# Side-chain requirements for a nanobody against FliW

The binding site on the bacterial flagellar assembly factor FliW poses a problem of mixed chemistry. Aliphatic, aromatic and proline residues lie alongside polar and ionizable ones, mostly in loops, so a binder has to cover nonpolar surface while leaving polar groups with either water or a partner. The binder here is a nanobody (VHH). All structures and changes in binding are computed predictions, and none is confirmed by experiment.

Target sequence: MLTVSTTRFGDILIEEDRVIHFPEGLLGFPDQKAFIIQQHKPGSFFYWLQSINLPYLAFVIINPFLGEKDYLKELPPSDQLYFNGIEDGHTLALALVTIKPESVPPLTMNLVGPVIINLENRIGRQVVLSTTRFSCRHPLVLAQ

Starting nanobody: EVQLVESGGGLVQAGGSLRLSCVASGISGMSLLMAWYRQPPGNERDWVATIEGDETRYADSVKGRFTVSRDNAKNTLYLQMNSLEPEDTATYYCWDAEYIIWGQGTLVTVSS

Numbering is sequential along each chain and follows no antibody scheme. The site comprises target strand residues I62, I99 and L107, together with loop residues H40, K41, F45, F46, P101 to V104, P106, L140 and L142. In the starting model, the nanobody's CDR3 spans much of this surface, its CDR1 backbone hydrogen-bonds to target K41, and its framework and CDR2 meet the target loop around P101. Each variant is made from the running best, initially the starting nanobody, and is compared with it. All swaps are in the binder.

(1) Y99I replaces a CDR3 tyrosine that lies against target K41, G43 and S44. The variant underperforms in silico and is set aside. It cannot be placed reliably on the target, so its contacts are unknown. A side chain that branches next to the backbone may suit this position less well than a flat ring.

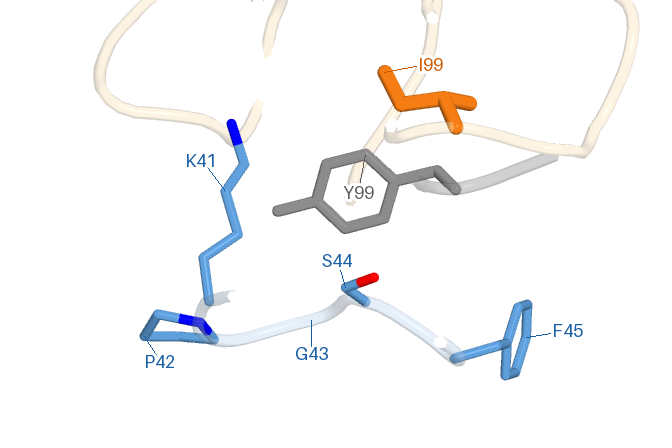
Y99I, with the old side chain in gray, the new one in orange, and target K41, P42, G43, S44 and F45 in blue. Each close-up shows one of several predicted models, with close polar atoms joined by dashes; the text counts only contacts that most of the models share.

(2) R57S shortens a CDR2 arginine that only grazes target P101. The swap is predicted to be beneficial and enters the running best. The serine has no persistent target contact, and binder Y37 loses its contact with target P106. These changes do not explain the gain, although shedding a long, charged side chain with no evident partner may help.

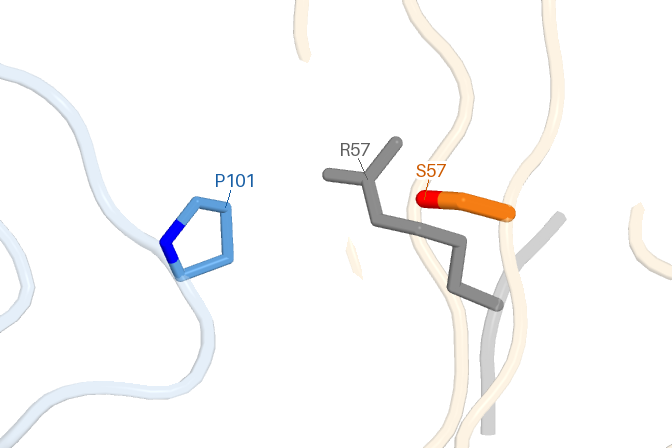
R57S, shown with target P101.

(3) E98N alters a CDR3 glutamate that rests against target H40, hydrogen-bonds to it, and shares a backbone hydrogen bond with target F45. Binding is predicted to weaken greatly, and the glutamate stays. No dependable model of the complex emerges. Asparagine is both shorter and uncharged, and the missing charge is a plausible cost so near target H40 and K41.

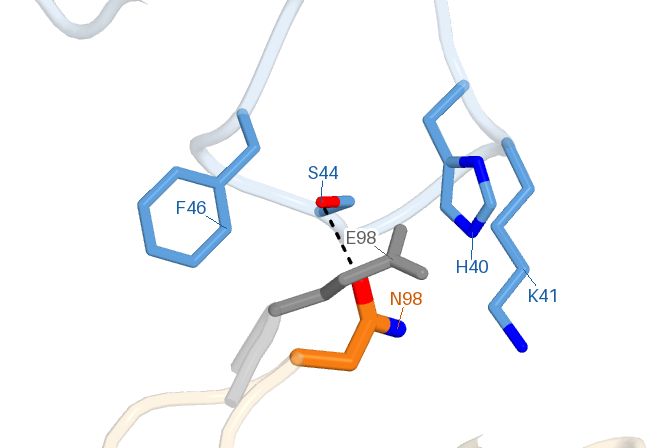
E98N, shown with target H40, K41, S44 and F46.

(4) A97F+E98D changes neighboring CDR3 residues. The alanine just reaches target F46 and L107, while the glutamate engages target H40 and the F45 backbone. This variant outperforms the running best in silico, and both swaps are carried forward. Binder F97 lies against target H40, F46, I99 and L107. Binder D98 keeps the hydrogen bond to target H40, forms a salt bridge with K41, and makes a backbone hydrogen bond to S44 in place of F45. Binder Y37 and W102 gain contact with target P106, while binder Y99 loses its packing against target K41 and S44. Nonpolar burial and charge pairing could each contribute, but neither swap can be credited alone.

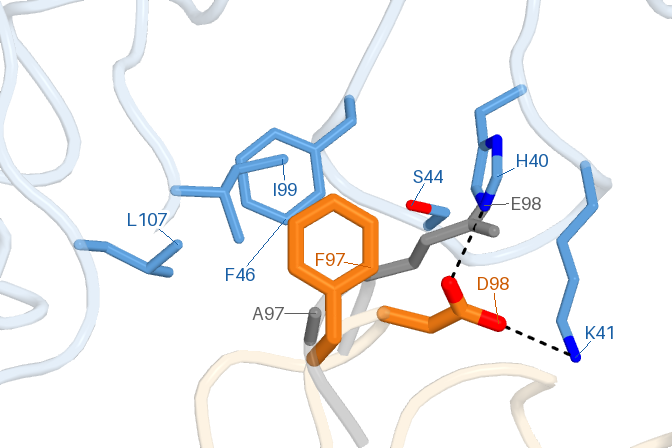
A97F+E98D, shown with target H40, K41, S44, F46, I99 and L107.

(5) G29R+L33T modifies CDR1, where the glycine backbone hydrogen-bonds to target K41 and the leucine touches target P101. The pair is computed to be strongly unfavorable and is dropped. The binding geometry is left uncertain. Arginine may restrict the loop or repel the lysine, and threonine offers less nonpolar surface, but the effects cannot be separated.

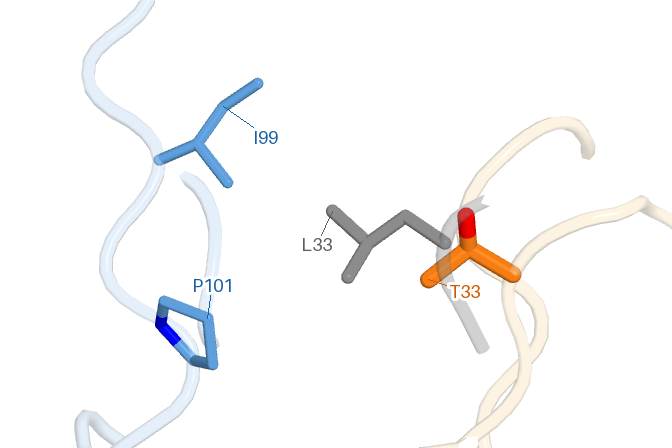
L33T, shown with target I99 and P101.

(6) W95Y exchanges the CDR3 tryptophan that covers target P106 and L107 for a smaller aromatic residue. The swap is predicted to strengthen binding and is kept. Tyrosine retains both partners. Binder F97 trades target H40 and F46 for P101 and P106, and binder G29 loses its hydrogen bond to target K41. The smaller ring may let F97 settle against the prolines, whose rings pair well with aromatic faces.

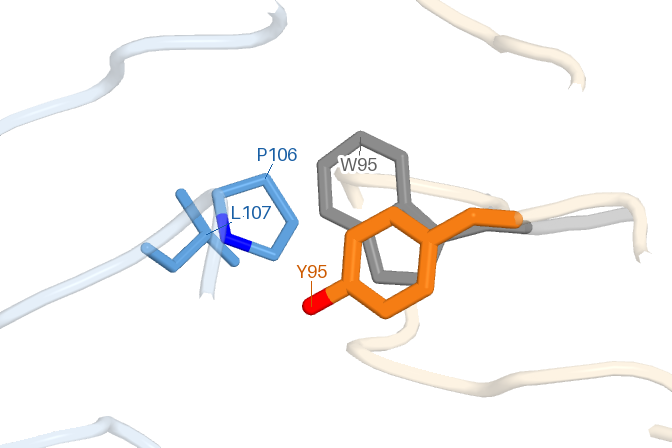
W95Y, shown with target P106 and L107.

(7) F97N puts a polar amide in place of the ring that contacts target I99, P101, P106 and L107. The variant underperforms by a wide margin in silico, so F97 remains. Asparagine only brushes target F46, I99 and L107, and binder Y95 loses target L107. Backbone hydrogen bonds gained by binder G29 and D98 apparently cannot make up for the uncovered nonpolar patch.

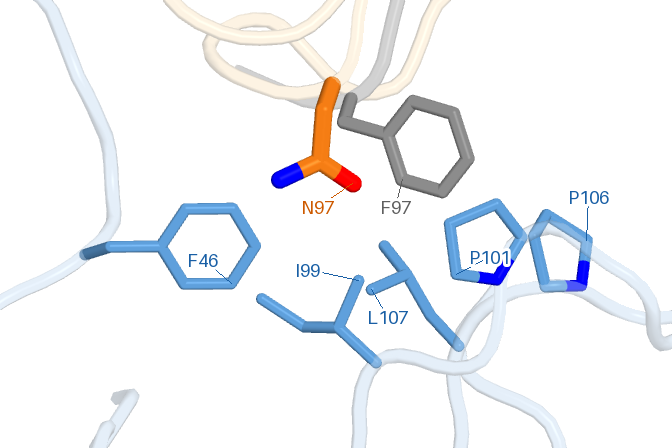
F97N, shown with target F46, I99, P101, P106 and L107.

(8) E55D shortens a CDR2 glutamate that has no lasting contact with the target. The swap is predicted to be neutral, and the running best is unchanged. Aspartate likewise finds no steady partner, consistent with a charge-preserving change outside the contact surface.

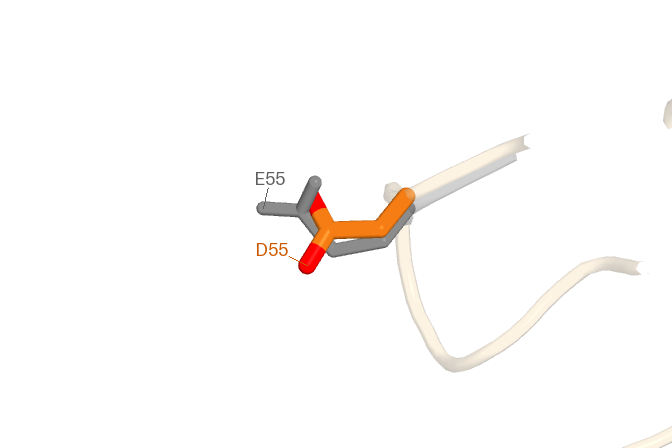
E55D, with no target residue near enough to be drawn.

(9) D98Y replaces the aspartate that hydrogen-bonds to target H40 and pairs with the charge of K41. It is predicted to be highly deleterious and is not adopted. Tyrosine leans against target H40 and F46 but makes neither polar interaction. Taken with E98N, this suggests that the position needs a carboxylate more than added surface.

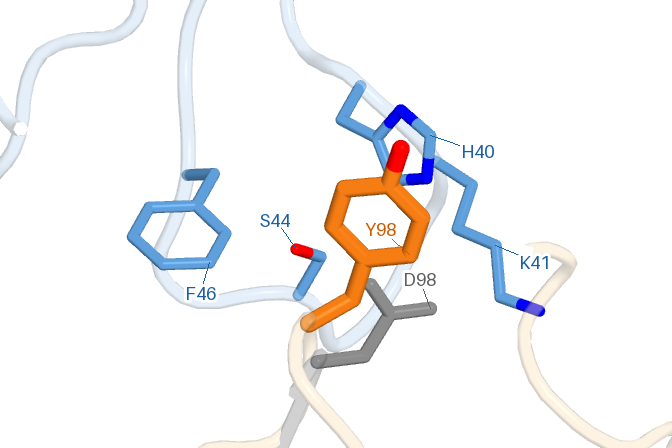
D98Y, shown with target H40, K41, S44 and F46.

(10) S31I enlarges a CDR1 serine in marginal contact with target K41. The swap is computed to be unfavorable, and serine is retained. Isoleucine makes no stable target contact, and binder D98 loses its hydrogen bond to target H40. The cost may therefore be indirect, arising from disturbance of the nearby polar contacts.

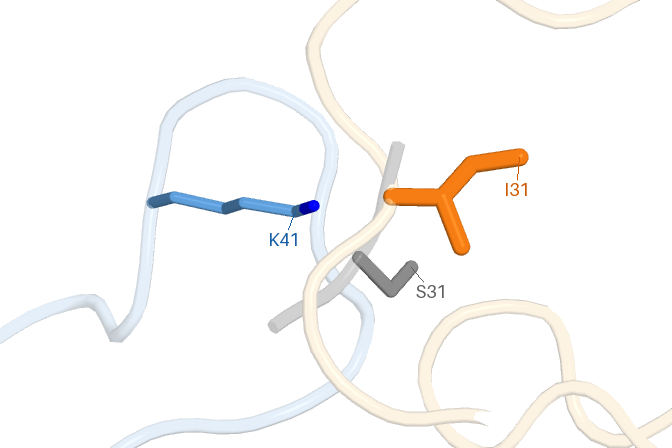
S31I, shown with target K41.

(11) Y95L substitutes an aliphatic side chain for the ring lying on target P106 and L107. Predicted binding weakens sharply, and the variant is discarded. Leucine holds only target P106, and binder Y37 loses target V104. Hydrophobicity alone seems insufficient here, probably because leucine lacks the reach and flat face of the ring.

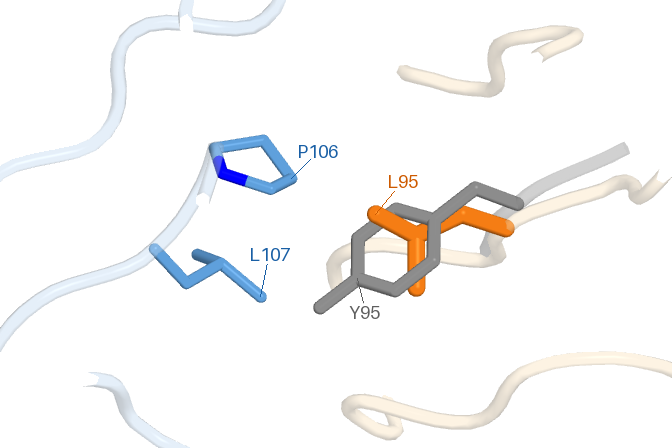
Y95L, shown with target P106 and L107.

(12) I100Y changes the CDR3 isoleucine nestled among target F46, L107, L140 and L142. In silico the variant underperforms severely and goes no further. Its position on the target cannot be assigned with confidence. A long, rigid side chain with a hydroxyl tip may fit this nonpolar pocket poorly.

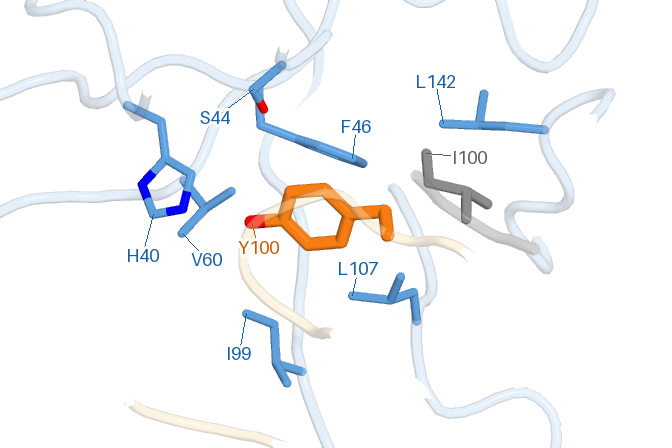
I100Y, shown with target H40, S44, F46, V60, I99, L107 and L142.

(13) I100L replaces the same isoleucine, in contact with target F46, L107, L140 and L142, with its isomer. The result is computed to be very unfavorable, and isoleucine stays. Leucine keeps the same partners, but binder Y95 and W102 lose target P106, and binder Y37 loses target V104. Moving the branch point may shift how the nanobody sits, loosening contacts beyond the pocket.

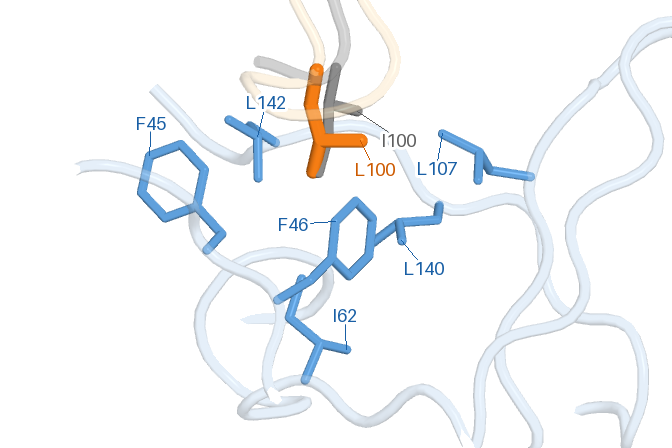
I100L, shown with target F45, F46, I62, L107, L140 and L142.

(14) Y95T places a small polar residue where tyrosine meets target P106 and L107. The swap is predicted to weaken binding substantially and is rejected. Threonine maintains no target contact, and binder Y37 again loses target V104. The side chain is probably too short, and contacts gained by binder D98 and Y99 around target G43 and S44 do not appear to compensate.

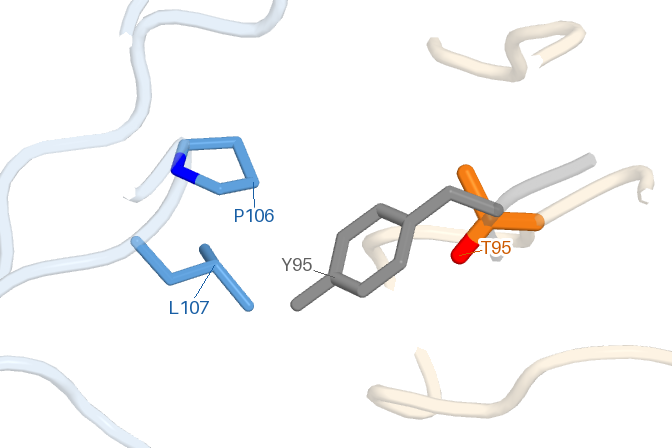
Y95T, shown with target P106 and L107.

(15) F97S exchanges the ring set against target I99, P101, P106 and L107 for a small hydroxyl side chain. This is predicted to be markedly deleterious, leaving the running best as it is. Serine retains only target L107, although binder S28, G29 and S31 gain hydrogen bonds to target K41. As with F97N, polar contacts elsewhere seem a poor exchange for nonpolar burial.

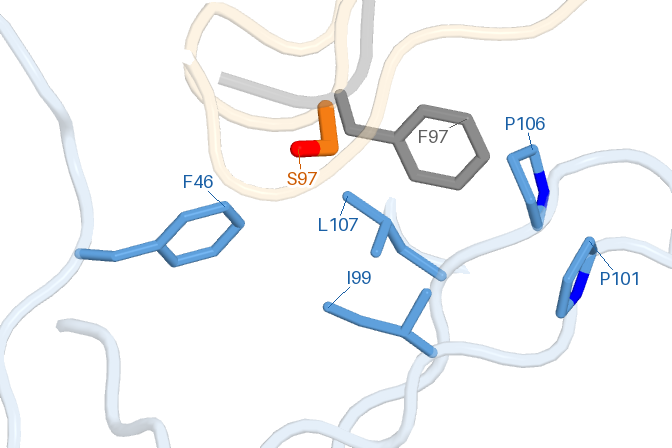
F97S, shown with target F46, I99, P101, P106 and L107.

(16) I100F introduces a nonpolar ring where isoleucine contacts target F46, L107, L140 and L142. The variant greatly underperforms in silico and is not kept. Phenylalanine preserves those partners and adds target F45 and I62, so the contacts alone do not account for the loss. Together with I100Y and I100L, the result suggests a pocket that selects for shape.

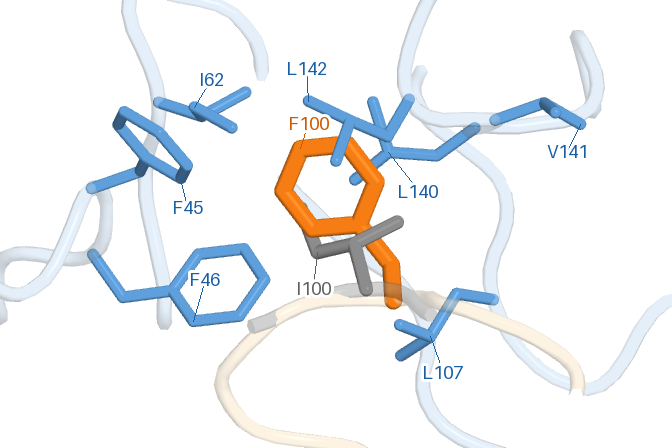
I100F, shown with target F45, F46, I62, L107, L140, V141 and L142.

(17) Y99H alters a tyrosine that, in the running best, only skims target K41, F45 and L142. The swap is computed to be favorable and is carried forward. Histidine has only slight contact with target F45 and L142, but neighboring binder I100 now rests against target F45. A smaller ring may give that neighbor room while keeping the planar shape that Y99I removes.

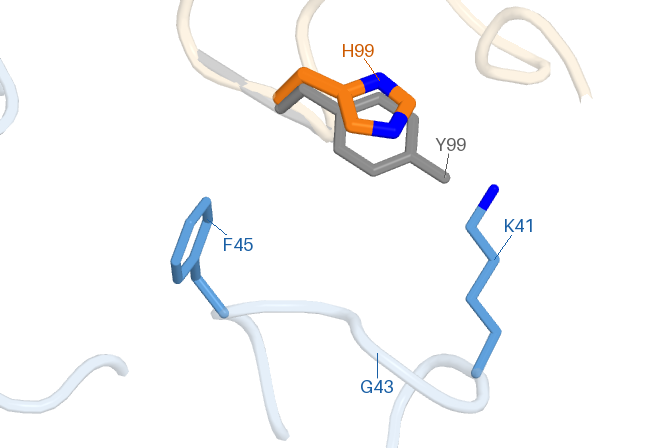
Y99H, shown with target K41, G43 and F45.

(18) Y95V puts a short, branched side chain in place of the tyrosine spanning target P106 and L107. Binding is predicted to weaken greatly, so tyrosine is retained. The complex is too uncertain for contacts to be read, but the outcome agrees with Y95L and Y95T in pointing to a need for an aromatic ring.

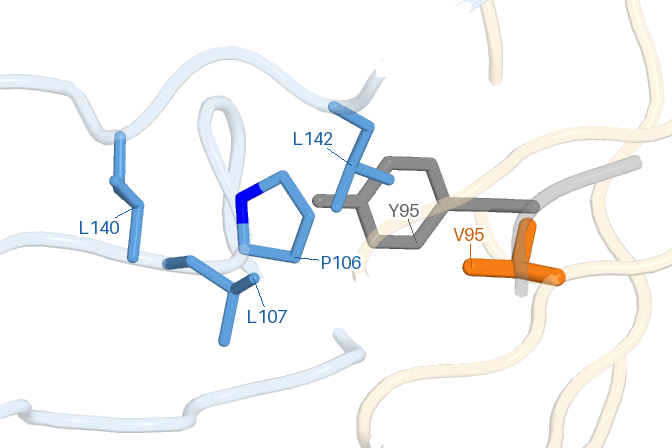
Y95V, shown with target P106, L107, L140 and L142.

The best design overall is variant 17, which carries R57S+W95Y+A97F+E98D+Y99H. It far outperforms the starting nanobody in silico, and its interface is modelled with confidence.

Final nanobody: EVQLVESGGGLVQAGGSLRLSCVASGISGMSLLMAWYRQPPGNERDWVATIEGDETSYADSVKGRFTVSRDNAKNTLYLQMNSLEPEDTATYYCYDFDHIIWGQGTLVTVSS

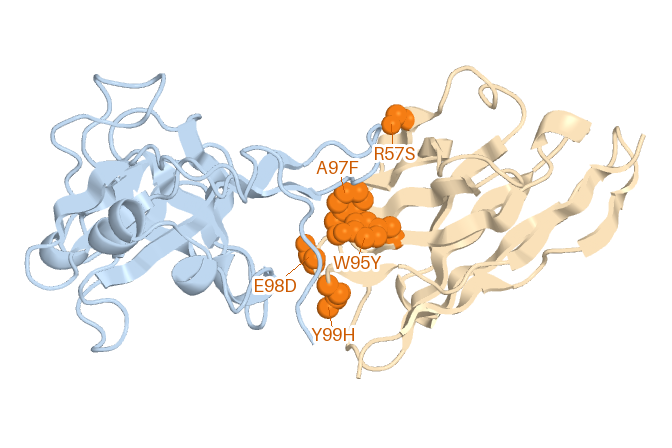
The final complex, with the target in pale blue, the binder in pale orange, and side chains that differ from the start as orange spheres.

The predictions favor an interface carried by binder positions 95, 97, 98 and 100. Position 95 calls for an aromatic ring over target P106 and L107, with tyrosine preferred to tryptophan. At 97, phenylalanine suits the nonpolar patch of target I99, P101, P106 and L107. At 98, a carboxylate is favored beside target H40 and K41, although aspartate is never compared with glutamate in isolation. At 100, isoleucine is the best tested fit among target F45, F46, L107, L140 and L142. Binder Y37, R45, W47, T50 and W102 support this core along the target loop from P101 to P106, but their preferences are untested.

At the margins, the predictions favor histidine at binder position 99 and serine at 57 and 31, and they disfavor changing G29 and L33 together to arginine and threonine. In the core, they argue against nonaromatic residues at 95, small polar residues at 97, loss of the negative charge at 98, and aromatic rings or even leucine at 100.